The target is a TraR/DksA family transcriptional regulator from Vibrio ishigakensis: MTMRAHPDAELMSTEVETISNSLLSLKEEIDAQNSVHLANAMKKYDCSLTDFADAASQSEQSYKSLILLNNNKEKLRLVERAIAKLKKGTYGVSELTGMPIPFERLKLVPWATTCIND

The starting design is a 92-residue minibinder: DDDDDDDESDEERLLRAFEKLVEAIFGVFADAEDPAVKRAISEAKKALKEAKKEGLSEKTLEKFKKALKRLLKVLFKYYKKEQKDKKDDEDV

In silico complex, binder last:
């Protein structure tokens, strides 16, 4: 459970701790949201040939819940990748240039992989 | 998205809702490597294709409902398993 920045990053240990806590909190929030969305999508289906409109409505509600899950998919992936970088000690440098990503950017967007002008 | 046809029958509307639902499930778990998830998606798509070709009947509706229920249960189990594996997989 050692969280560390890339040796070339310009991040103090207190800044790494702030970013790590933010990412872990965000991951937990997204996981909780997705659990609710999945549970809502799992509502029972009970339809018959005599009530296609009700069956369509049930299907539409499940669809909406799954769309919300899908909307979180990319963000969760980015957050998890950032956490993995912290565990490996590769966090805090641009994937395009290798230059340090400013803490001010990482404070607001801790899953950023590039500097703003990359 | 096409002709803004508001004359769609309840049967057509239900089949469209089923198609969108299966597509949404596939999109959420497209990268799943679990064979059970892949099989459940395939079974649901097959049942939907049969219902679209033959129309909704007691037989085709029941096949799709069973396939869909199984798919949702498999995906729920997969999601819970993946959350636990991510917590236990601290060596990456």
């Amino acid at each position: 459970m050692t969280m560390r920045a890339h040796p070339d990053a310009e991040l103090m240990s207190t800044e790494v701790e702030t970013i790590s806590n933010s990412l872990l909190s965000l991951k937990e929030e997204i996981d909780a949201q997705n659990s609710v969305h999945l549970a809502n999508a799992m509502k029972k289906y009970d339809c018959s040939l005599t009530d296609f409109a009700d069956a369509a409505s049930q299907s539409e509600q499940s669809y909406k819940s799954l769309i919300l899950l899908n909307n979180n998919k990319e963000k969760l992936r980015l957050v998890e990748r950032a956490i993995a970088k912290l565990k490996k000690g590769t966090y805090g440098v641009s994937e395009l240039t290798g230059m340090p990503i400013p803490f001010e950017r990482l404070k607001l967007v801790p899953w950023a992989t590039t500097c703003i002008n990359d | 998205d096409d002709d803004d046809d508001d004359d769609e029958s309840d049967e057509e509307r239900l089949l469209r809702a089923f198609e969108k639902l299966v597509e949404a499930i596939f999109g959420v778990f497209a990268d799943a490597e679990d064979p059970a998830v892949k099989r459940a998606i395939s079974e649901a798509k097959k049942a939907l294709k049969e219902a679209k070709k033959e129309g909704l009947s007691e037989k085709t509706l029941e096949k799709f409902k069973k396939a869909l229920k199984r798919l949702l249960k498999v995906l729920f189990k997969y999601y819970k398993k993946e959350q636990k594996d991510k917590k236990d997989d601290e060596d990456v």

The site is mostly helical. Helix 1 of the binder lies along the target from Phe52 to Lys73, while helix 3 meets the target's Asp31 to Tyr45 stretch and reaches Glu80. All structures and outcomes here are computed, and none has been tested at the bench. Each design is compared with the parent, the best design so far. Replacements are always in the binder, and the residues they touch belong to the target.

In the binder, loop residue Ala30 only grazes the target's Lys73, and Glu90 in helix 3 grazes Lys87. If A30V and E90V were made, would binding suffer?

Prediction: No, it would hold about steady. Val30 has no lasting contact and Val90 just brushes the target's Lys27 and Lys87, so both positions seem peripheral. The parent stays.

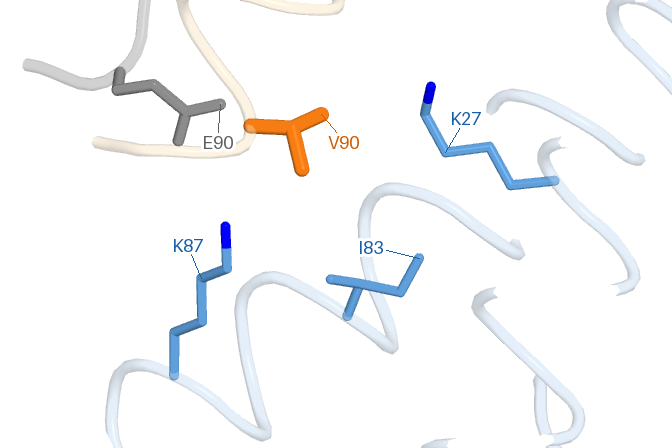
E90V near target Lys27, Ile83 and Lys87, with the old binder laid onto the new pose (old side chain gray, new one orange, target residues blue). In every panel, a dashed line is a polar contact in that particular model; some don't hold up in repeat predictions, and the text doesn't count them.

Asp10 in helix 1 rests on the target's Phe52. Tyr79 in helix 3 lies against Asn34 and Leu38 and hydrogen-bonds to the backbone of Asp31. Would you expect D10F with Y79F to destabilise the complex?

Prediction: Yes, severely, and the pair is dropped. The binder can no longer be placed with confidence. Extra bulk at position 10 or the missing hydroxyl at 79 could be responsible.

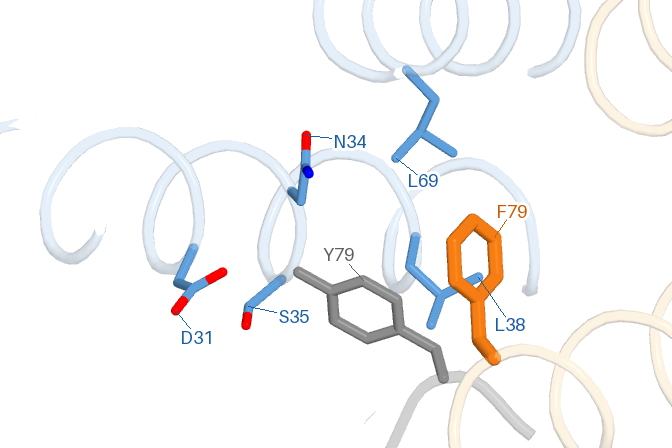
Y79F with target Asp31, Asn34, Ser35, Leu38 and Leu69.

Further along helix 1, Gly27 makes a backbone hydrogen bond to the target's Lys73, and Val28 sits against Leu66, Leu69 and Asn70. Which direction does binding move with G27K and V28I?

Prediction: Upward, and this design becomes the parent. Ile28 keeps valine's partners and takes over the backbone bond to Lys73, while the binder's Lys27 has no steady contact. Isoleucine may fill the leucine patch better, and replacing glycine may firm up the helix, but the two effects cannot be separated.

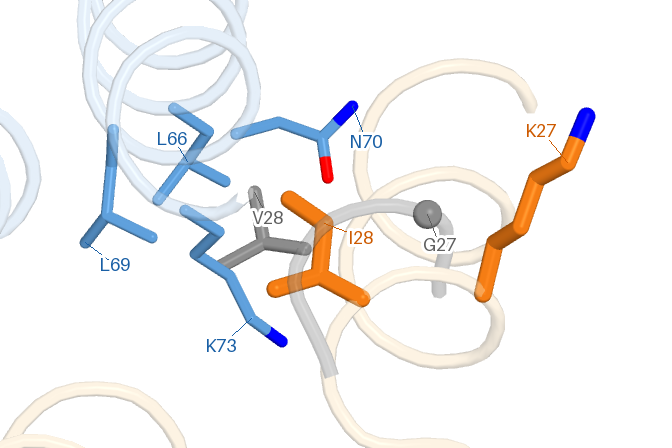
V28I and G27K with target Leu66, Leu69, Asn70 and Lys73.

Leu21, in the middle of helix 1, nestles against the target's Ser62, Tyr63 and Leu66. Should L21P go into the affinity-maturation round?

Prediction: No; it seems to undermine binding badly, leaving no reliable bound arrangement. Proline lacks the amide hydrogen that a helix needs for its backbone bonds, so it probably distorts helix 1 as well as removing leucine's packing.

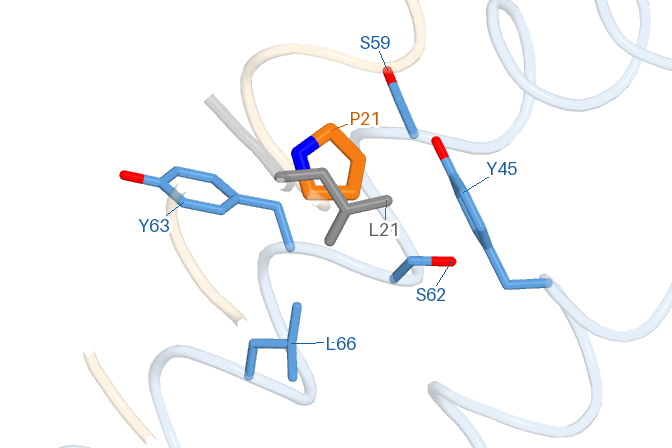
L21P with target Tyr45, Ser59, Ser62, Tyr63 and Leu66.

In helix 3, Glu62 has no regular partner, and Leu68 touches the target's Tyr45. If E62Q and L68V were made, would binding suffer?

Prediction: No, it would barely change, so the parent is retained. Gln62 also stays clear of the target, and Val68 still reaches Tyr45. A smaller hydrophobic side chain apparently suffices against that ring.

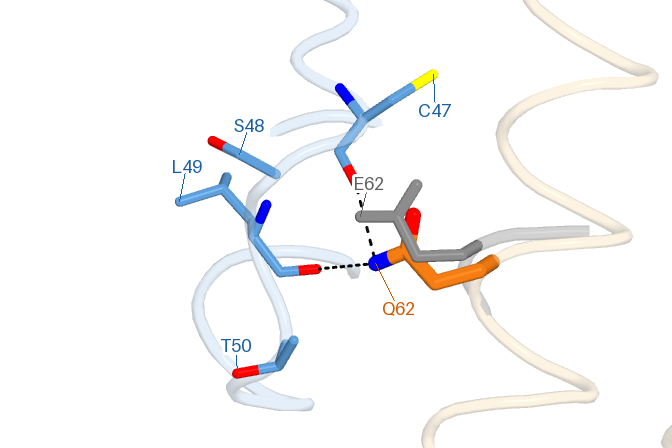
E62Q with target Cys47, Ser48, Leu49 and Thr50.

The binder's own Lys73, in helix 3, leans on the target's Met42, and Lys86 forms a salt bridge with Glu80. Would you expect K73Y with K86H to destabilise the complex?

Prediction: Yes, the complex is likely destabilised, and neither is kept. Tyr73 makes no steady contact, His86 lies against the target's Lys27, and the binder's Leu72 lets go of Ala41. Histidine is shorter than lysine and mostly uncharged, so the lost salt bridge is a plausible cause, though Tyr73 may contribute.

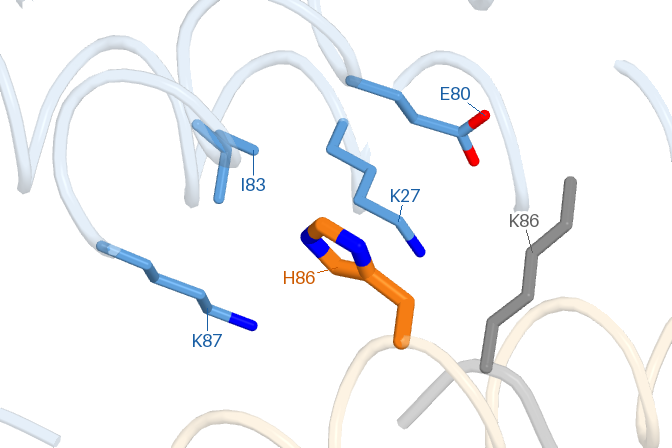
K86H with target Lys27, Glu80, Ile83 and Lys87.

Glu11 in helix 1 rests on the target's Phe52, and in this parent Glu90 rests on Lys87. Which direction does binding move with E11D and E90P?

Prediction: Steeply downward, so both are discarded. No dependable placement of the binder emerges. Aspartate has less reach and suits helices less well than glutamate, and proline could disturb the end of helix 3; either might matter.

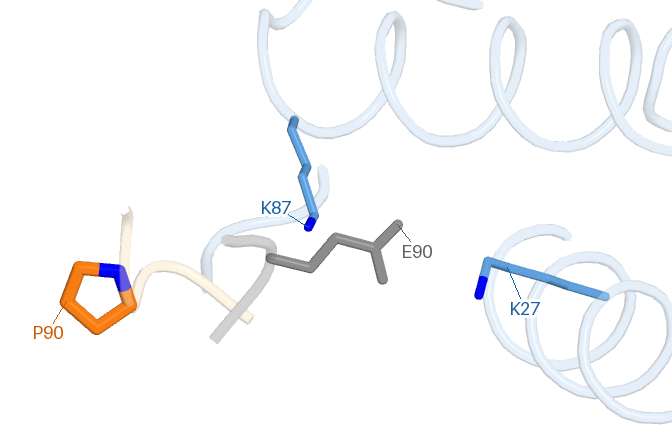
E90P near target Lys27 and Lys87, with the variant laid onto the earlier design's pose.

The binder's Asp10 and Glu11 both touch the target's Phe52. Asp10 also meets Ala53 and sits near the like-charged Asp51. Should D10I and E11M go into the affinity-maturation round?

Prediction: No; together they seem to weaken binding. Ile10 and Met11 both still touch Phe52, but the Ala53 contact goes. Removing a charge repulsion and offering hydrophobic side chains to an aromatic ring sounds helpful, and the contacts do not really explain the decline.

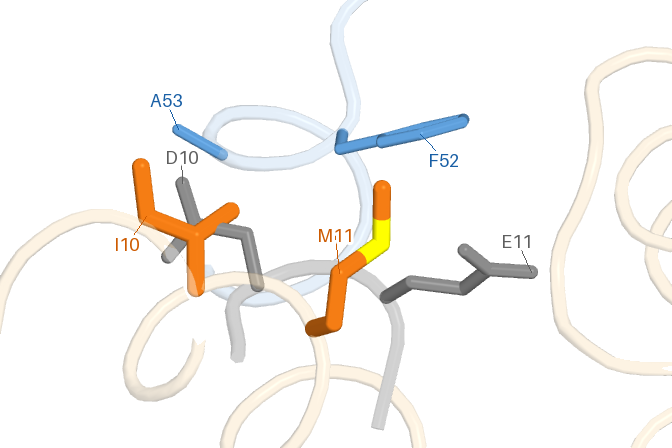
D10I and E11M with target Phe52 and Ala53.

Ala17 in helix 1 comes close enough to the target's Ser59 for a backbone hydrogen bond. If A17L were made, would binding suffer?

Prediction: Yes, it would, and alanine stays. Leu17 touches the target's Ala56 and Glu60, but the Ser59 bond disappears, the binder's Asp10 leaves Phe52, and Arg13 leaves Ala56. The larger side chain probably acts as a wedge where the helices need to lie close.

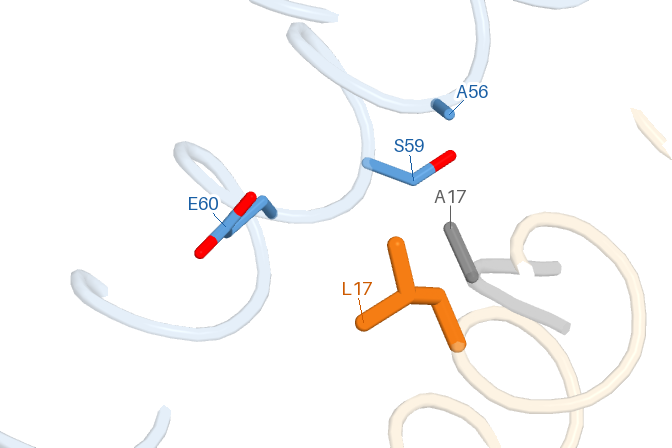
A17L with target Ala56, Ser59 and Glu60.

The binder's Ile28 covers the target's Leu66, Leu69 and Asn70, with a backbone hydrogen bond to Lys73. Would you expect I28P to destabilise the complex?

Prediction: Yes, drastically, and it is set aside. The binder finds no convincing position on the target. Valine and isoleucine both fit here, whereas proline probably disrupts the end of helix 1 and uncovers the leucine patch.

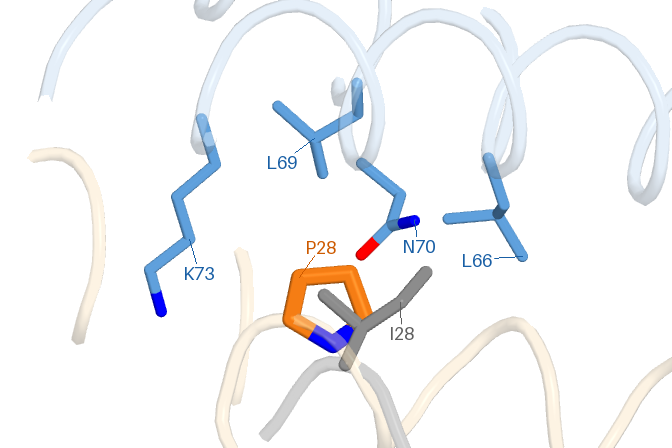
I28P with target Leu66, Leu69, Asn70 and Lys73.

Ser9 in helix 1 has no steady contact. Tyr79 now hydrogen-bonds to the target's Asn34 and packs against it and Leu38. Which direction does binding move with S9K and Y79M?

Prediction: Upward, giving a new parent. Met79 gives up the hydrogen bond but lies across the target's Asn34, Ser35 and Leu38, where a flexible chain may settle more easily than a rigid ring. Lys9 stays off the target, although an indirect benefit from it cannot be excluded.

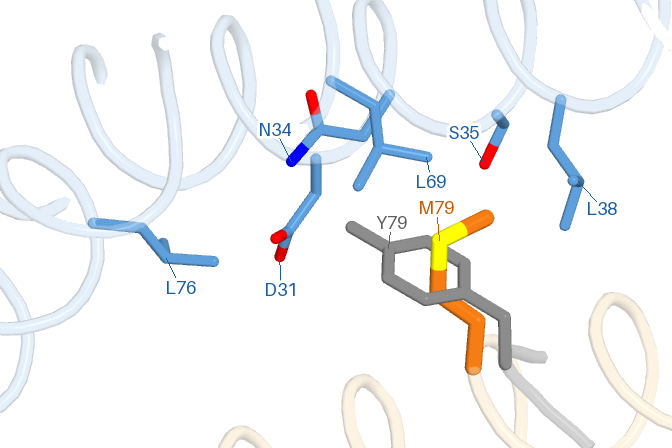
Y79M with target Asp31, Asn34, Ser35, Leu38, Leu69 and Leu76.

The binder's Asp10 still lies against the target's Phe52 and Ala53. Should D10N go into the affinity-maturation round?

Prediction: It is optional; binding seems unaffected, and the parent keeps aspartate. Asn10 holds the same contacts with nearly the same shape, which suggests that the negative charge matters little here.

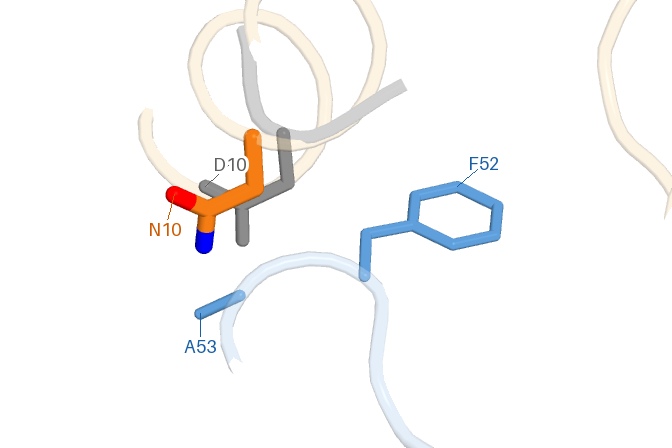
D10N with target Phe52 and Ala53.

Phe18 in helix 1 touches the target's Tyr45 and Ser59, while Leu75 in helix 3 only skims Leu38. If F18L and L75H were made, would binding suffer?

Prediction: Yes, heavily, and neither is carried forward. Leu18 keeps Tyr45 but loses Ser59, His75 meets Leu69, and the binder's Met79 comes away from Ser35 and Leu38. A smaller residue at 18 and a polar ring among leucines could each unsettle the packing.

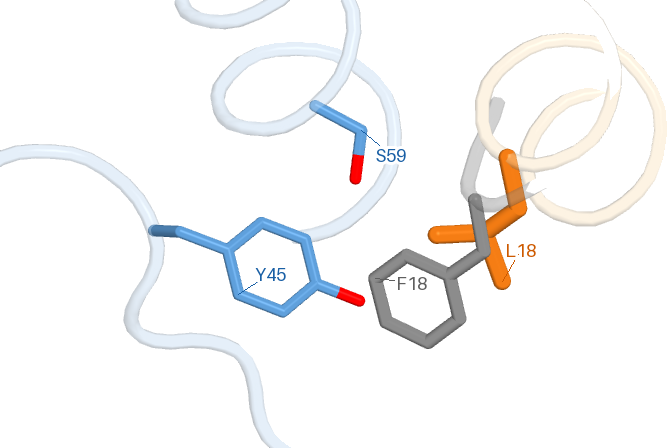
F18L with target Tyr45 and Ser59.

Ala24 in helix 1 touches just Tyr63 on the target. Would you expect A24I to destabilise the complex?

Prediction: No, the complex is likely stabilised, and this becomes the parent. Ile24 reaches the target's Tyr63, Leu66, Ile67 and Asn70, and the binder's Lys27 now touches Asn70 and makes a backbone hydrogen bond to Lys73. Isoleucine appears to fill a largely hydrophobic space that alanine leaves open.

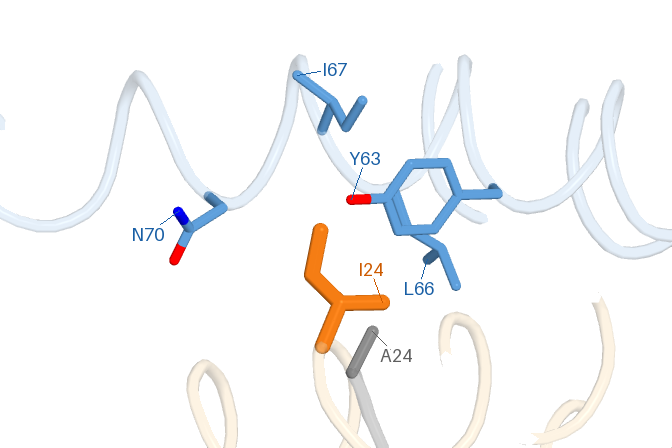
A24I with target Tyr63, Leu66, Ile67 and Asn70.

In helix 3, the binder's Lys73 now only brushes the target's Met42, and Asp89 brushes Lys87. Which direction does binding move with K73F and D89P?

Prediction: Nowhere; it stays about flat, and the parent stands. Phe73 hardly touches Met42, and Pro89 hardly touches Glu80. The binder's Glu90 loses its salt bridge to the target's Lys27 and its contact with Lys87, so this tail probably contributes little.

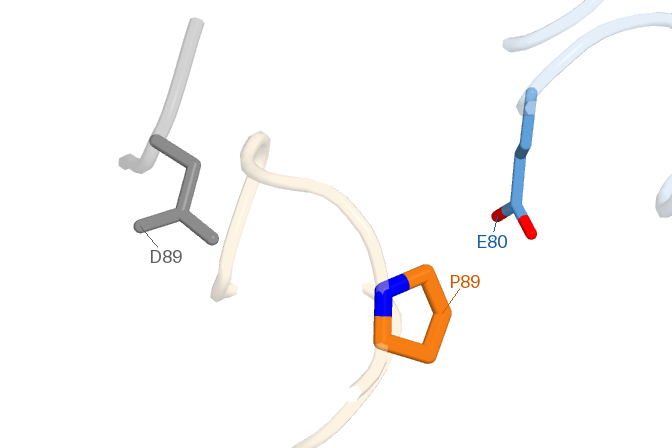
D89P near target Glu80, with the old binder laid onto the new pose.

The binder's Leu21 now sits against the target's Ser59, Ser62 and Tyr63, and loop residue Leu56 touches Phe52. Should L21I and L56E go into the affinity-maturation round?

Prediction: They are optional; binding seems about the same, and neither is adopted. Ile21 trades Ser62 for Leu66, while Glu56 leaves the target. The loop's contact with Phe52 looks dispensable, perhaps because helix 1 also covers that ring.

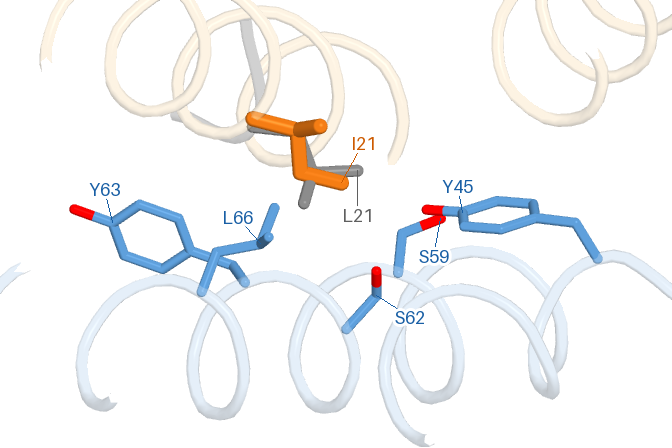
L21I with target Tyr45, Ser59, Ser62, Tyr63 and Leu66.

The binder's Lys27 touches the target's Asn70 and bonds through the backbone to Lys73, and Met79 spans Asn34, Ser35 and Leu38. If K27Y and M79Y were made, would binding suffer?

Prediction: Yes, greatly, so the parent is unchanged. Tyr27 keeps lysine's contacts and adds packing against Lys73. Tyr79 regains the Asn34 hydrogen bond but misses Ser35, and the binder's Leu21 and Lys65 lose Ser59 and Cys47, respectively. The result fits a preference for methionine at 79, though Tyr27 may share the blame, and the contacts hardly explain so large a fall.

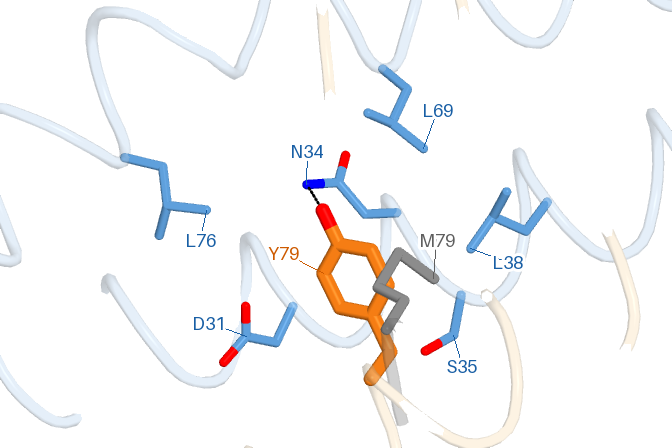
M79Y with target Asp31, Asn34, Ser35, Leu38, Leu69 and Leu76.

Phe76 in helix 3 covers the target's Leu38, Ala39 and Met42. Glu90 forms a salt bridge with the target's Lys27 and touches Lys87. Would you expect F76E with E90S to destabilise the complex?

Prediction: No, stability likely stays much the same, and the parent remains. Glu76 loses Ala39 but still lies on Leu38 and Met42, perhaps using the nonpolar stem of its side chain. Ser90 has no lasting contact, again suggesting that the tail matters little.

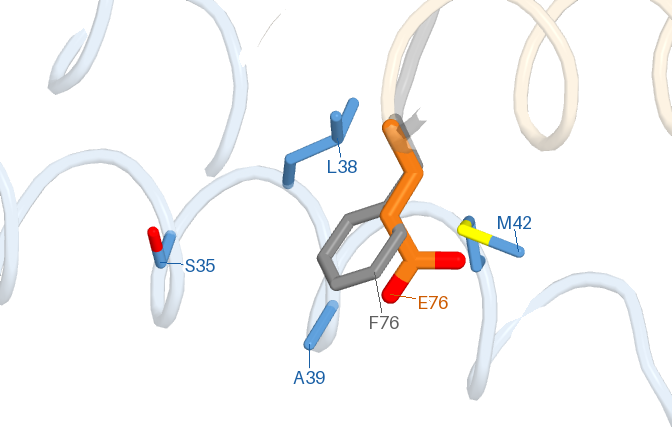
F76E with target Ser35, Leu38, Ala39 and Met42.

The binder's Leu21 rests on the target's Ser59, Ser62 and Tyr63, and Lys86 is salt-bridged to Glu80. Which direction does binding move with L21I and K86R?

Prediction: It stays roughly level, and neither is taken up. Ile21 again swaps Ser62 for Leu66. Arg86 keeps the Glu80 bridge and adds one to Asp31, but also approaches the target's positively charged Lys27, which may cancel the gain.

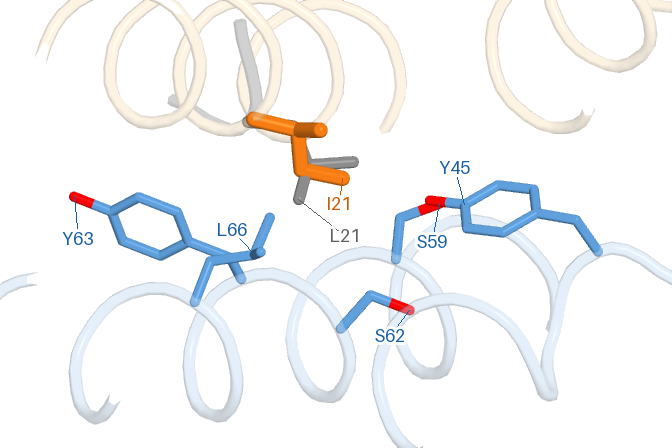
L21I with target Tyr45, Ser59, Ser62, Tyr63 and Leu66.

The best design overall carries S9K, A24I, G27K, V28I and Y79M. It is predicted to bind far better than the start, with a confidently modelled interface: DDDDDDDEKDEERLLRAFEKLVEIIFKIFADAEDPAVKRAISEAKKALKEAKKEGLSEKTLEKFKKALKRLLKVLFKYMKKEQKDKKDDEDV

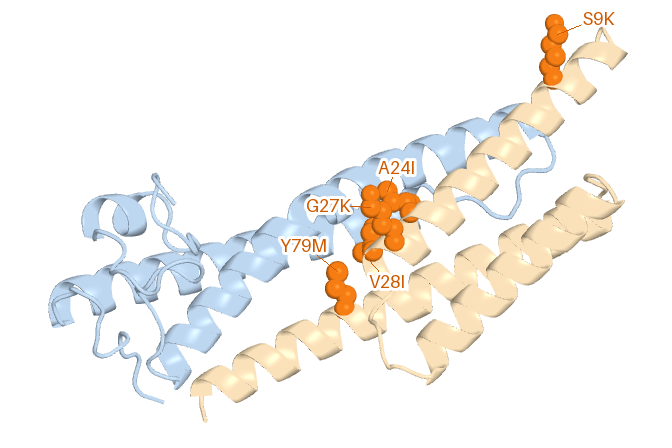
The whole final complex, with the target pale blue, the binder pale orange and side chains that differ from the start as orange spheres.

The predictions favor an unbroken helix 1 with hydrophobic side chains facing the target's Tyr63, Leu66, Ile67 and Leu69. That means leucine or isoleucine at binder position 21 and isoleucine at 24 and 28. Ile24 has the clearest support because it is tried alone, whereas Ile28 arrives with Lys27. Nearer the target's Phe52 and Ser59, they favor a small residue at 17 and aspartate or asparagine at 10, with Glu11, Leu14 and Phe18 left in place.

On helix 3, they favor methionine at 79 against the target's Asn34 to Leu38, and lysine or arginine at 86 opposite Glu80, though both preferences rest on paired replacements. Binder positions 30, 56, 62, 68, 76, 89 and 90 accept at least some change without a predicted gain.

The clearest things to avoid are proline at 21 or 28 and a bulky residue such as leucine at 17. Hydrophobic replacements at 10 and 11, tyrosine at 27, leucine at 18 and histidine at 75 also call for caution, since each appears only in a paired design predicted to bind less well.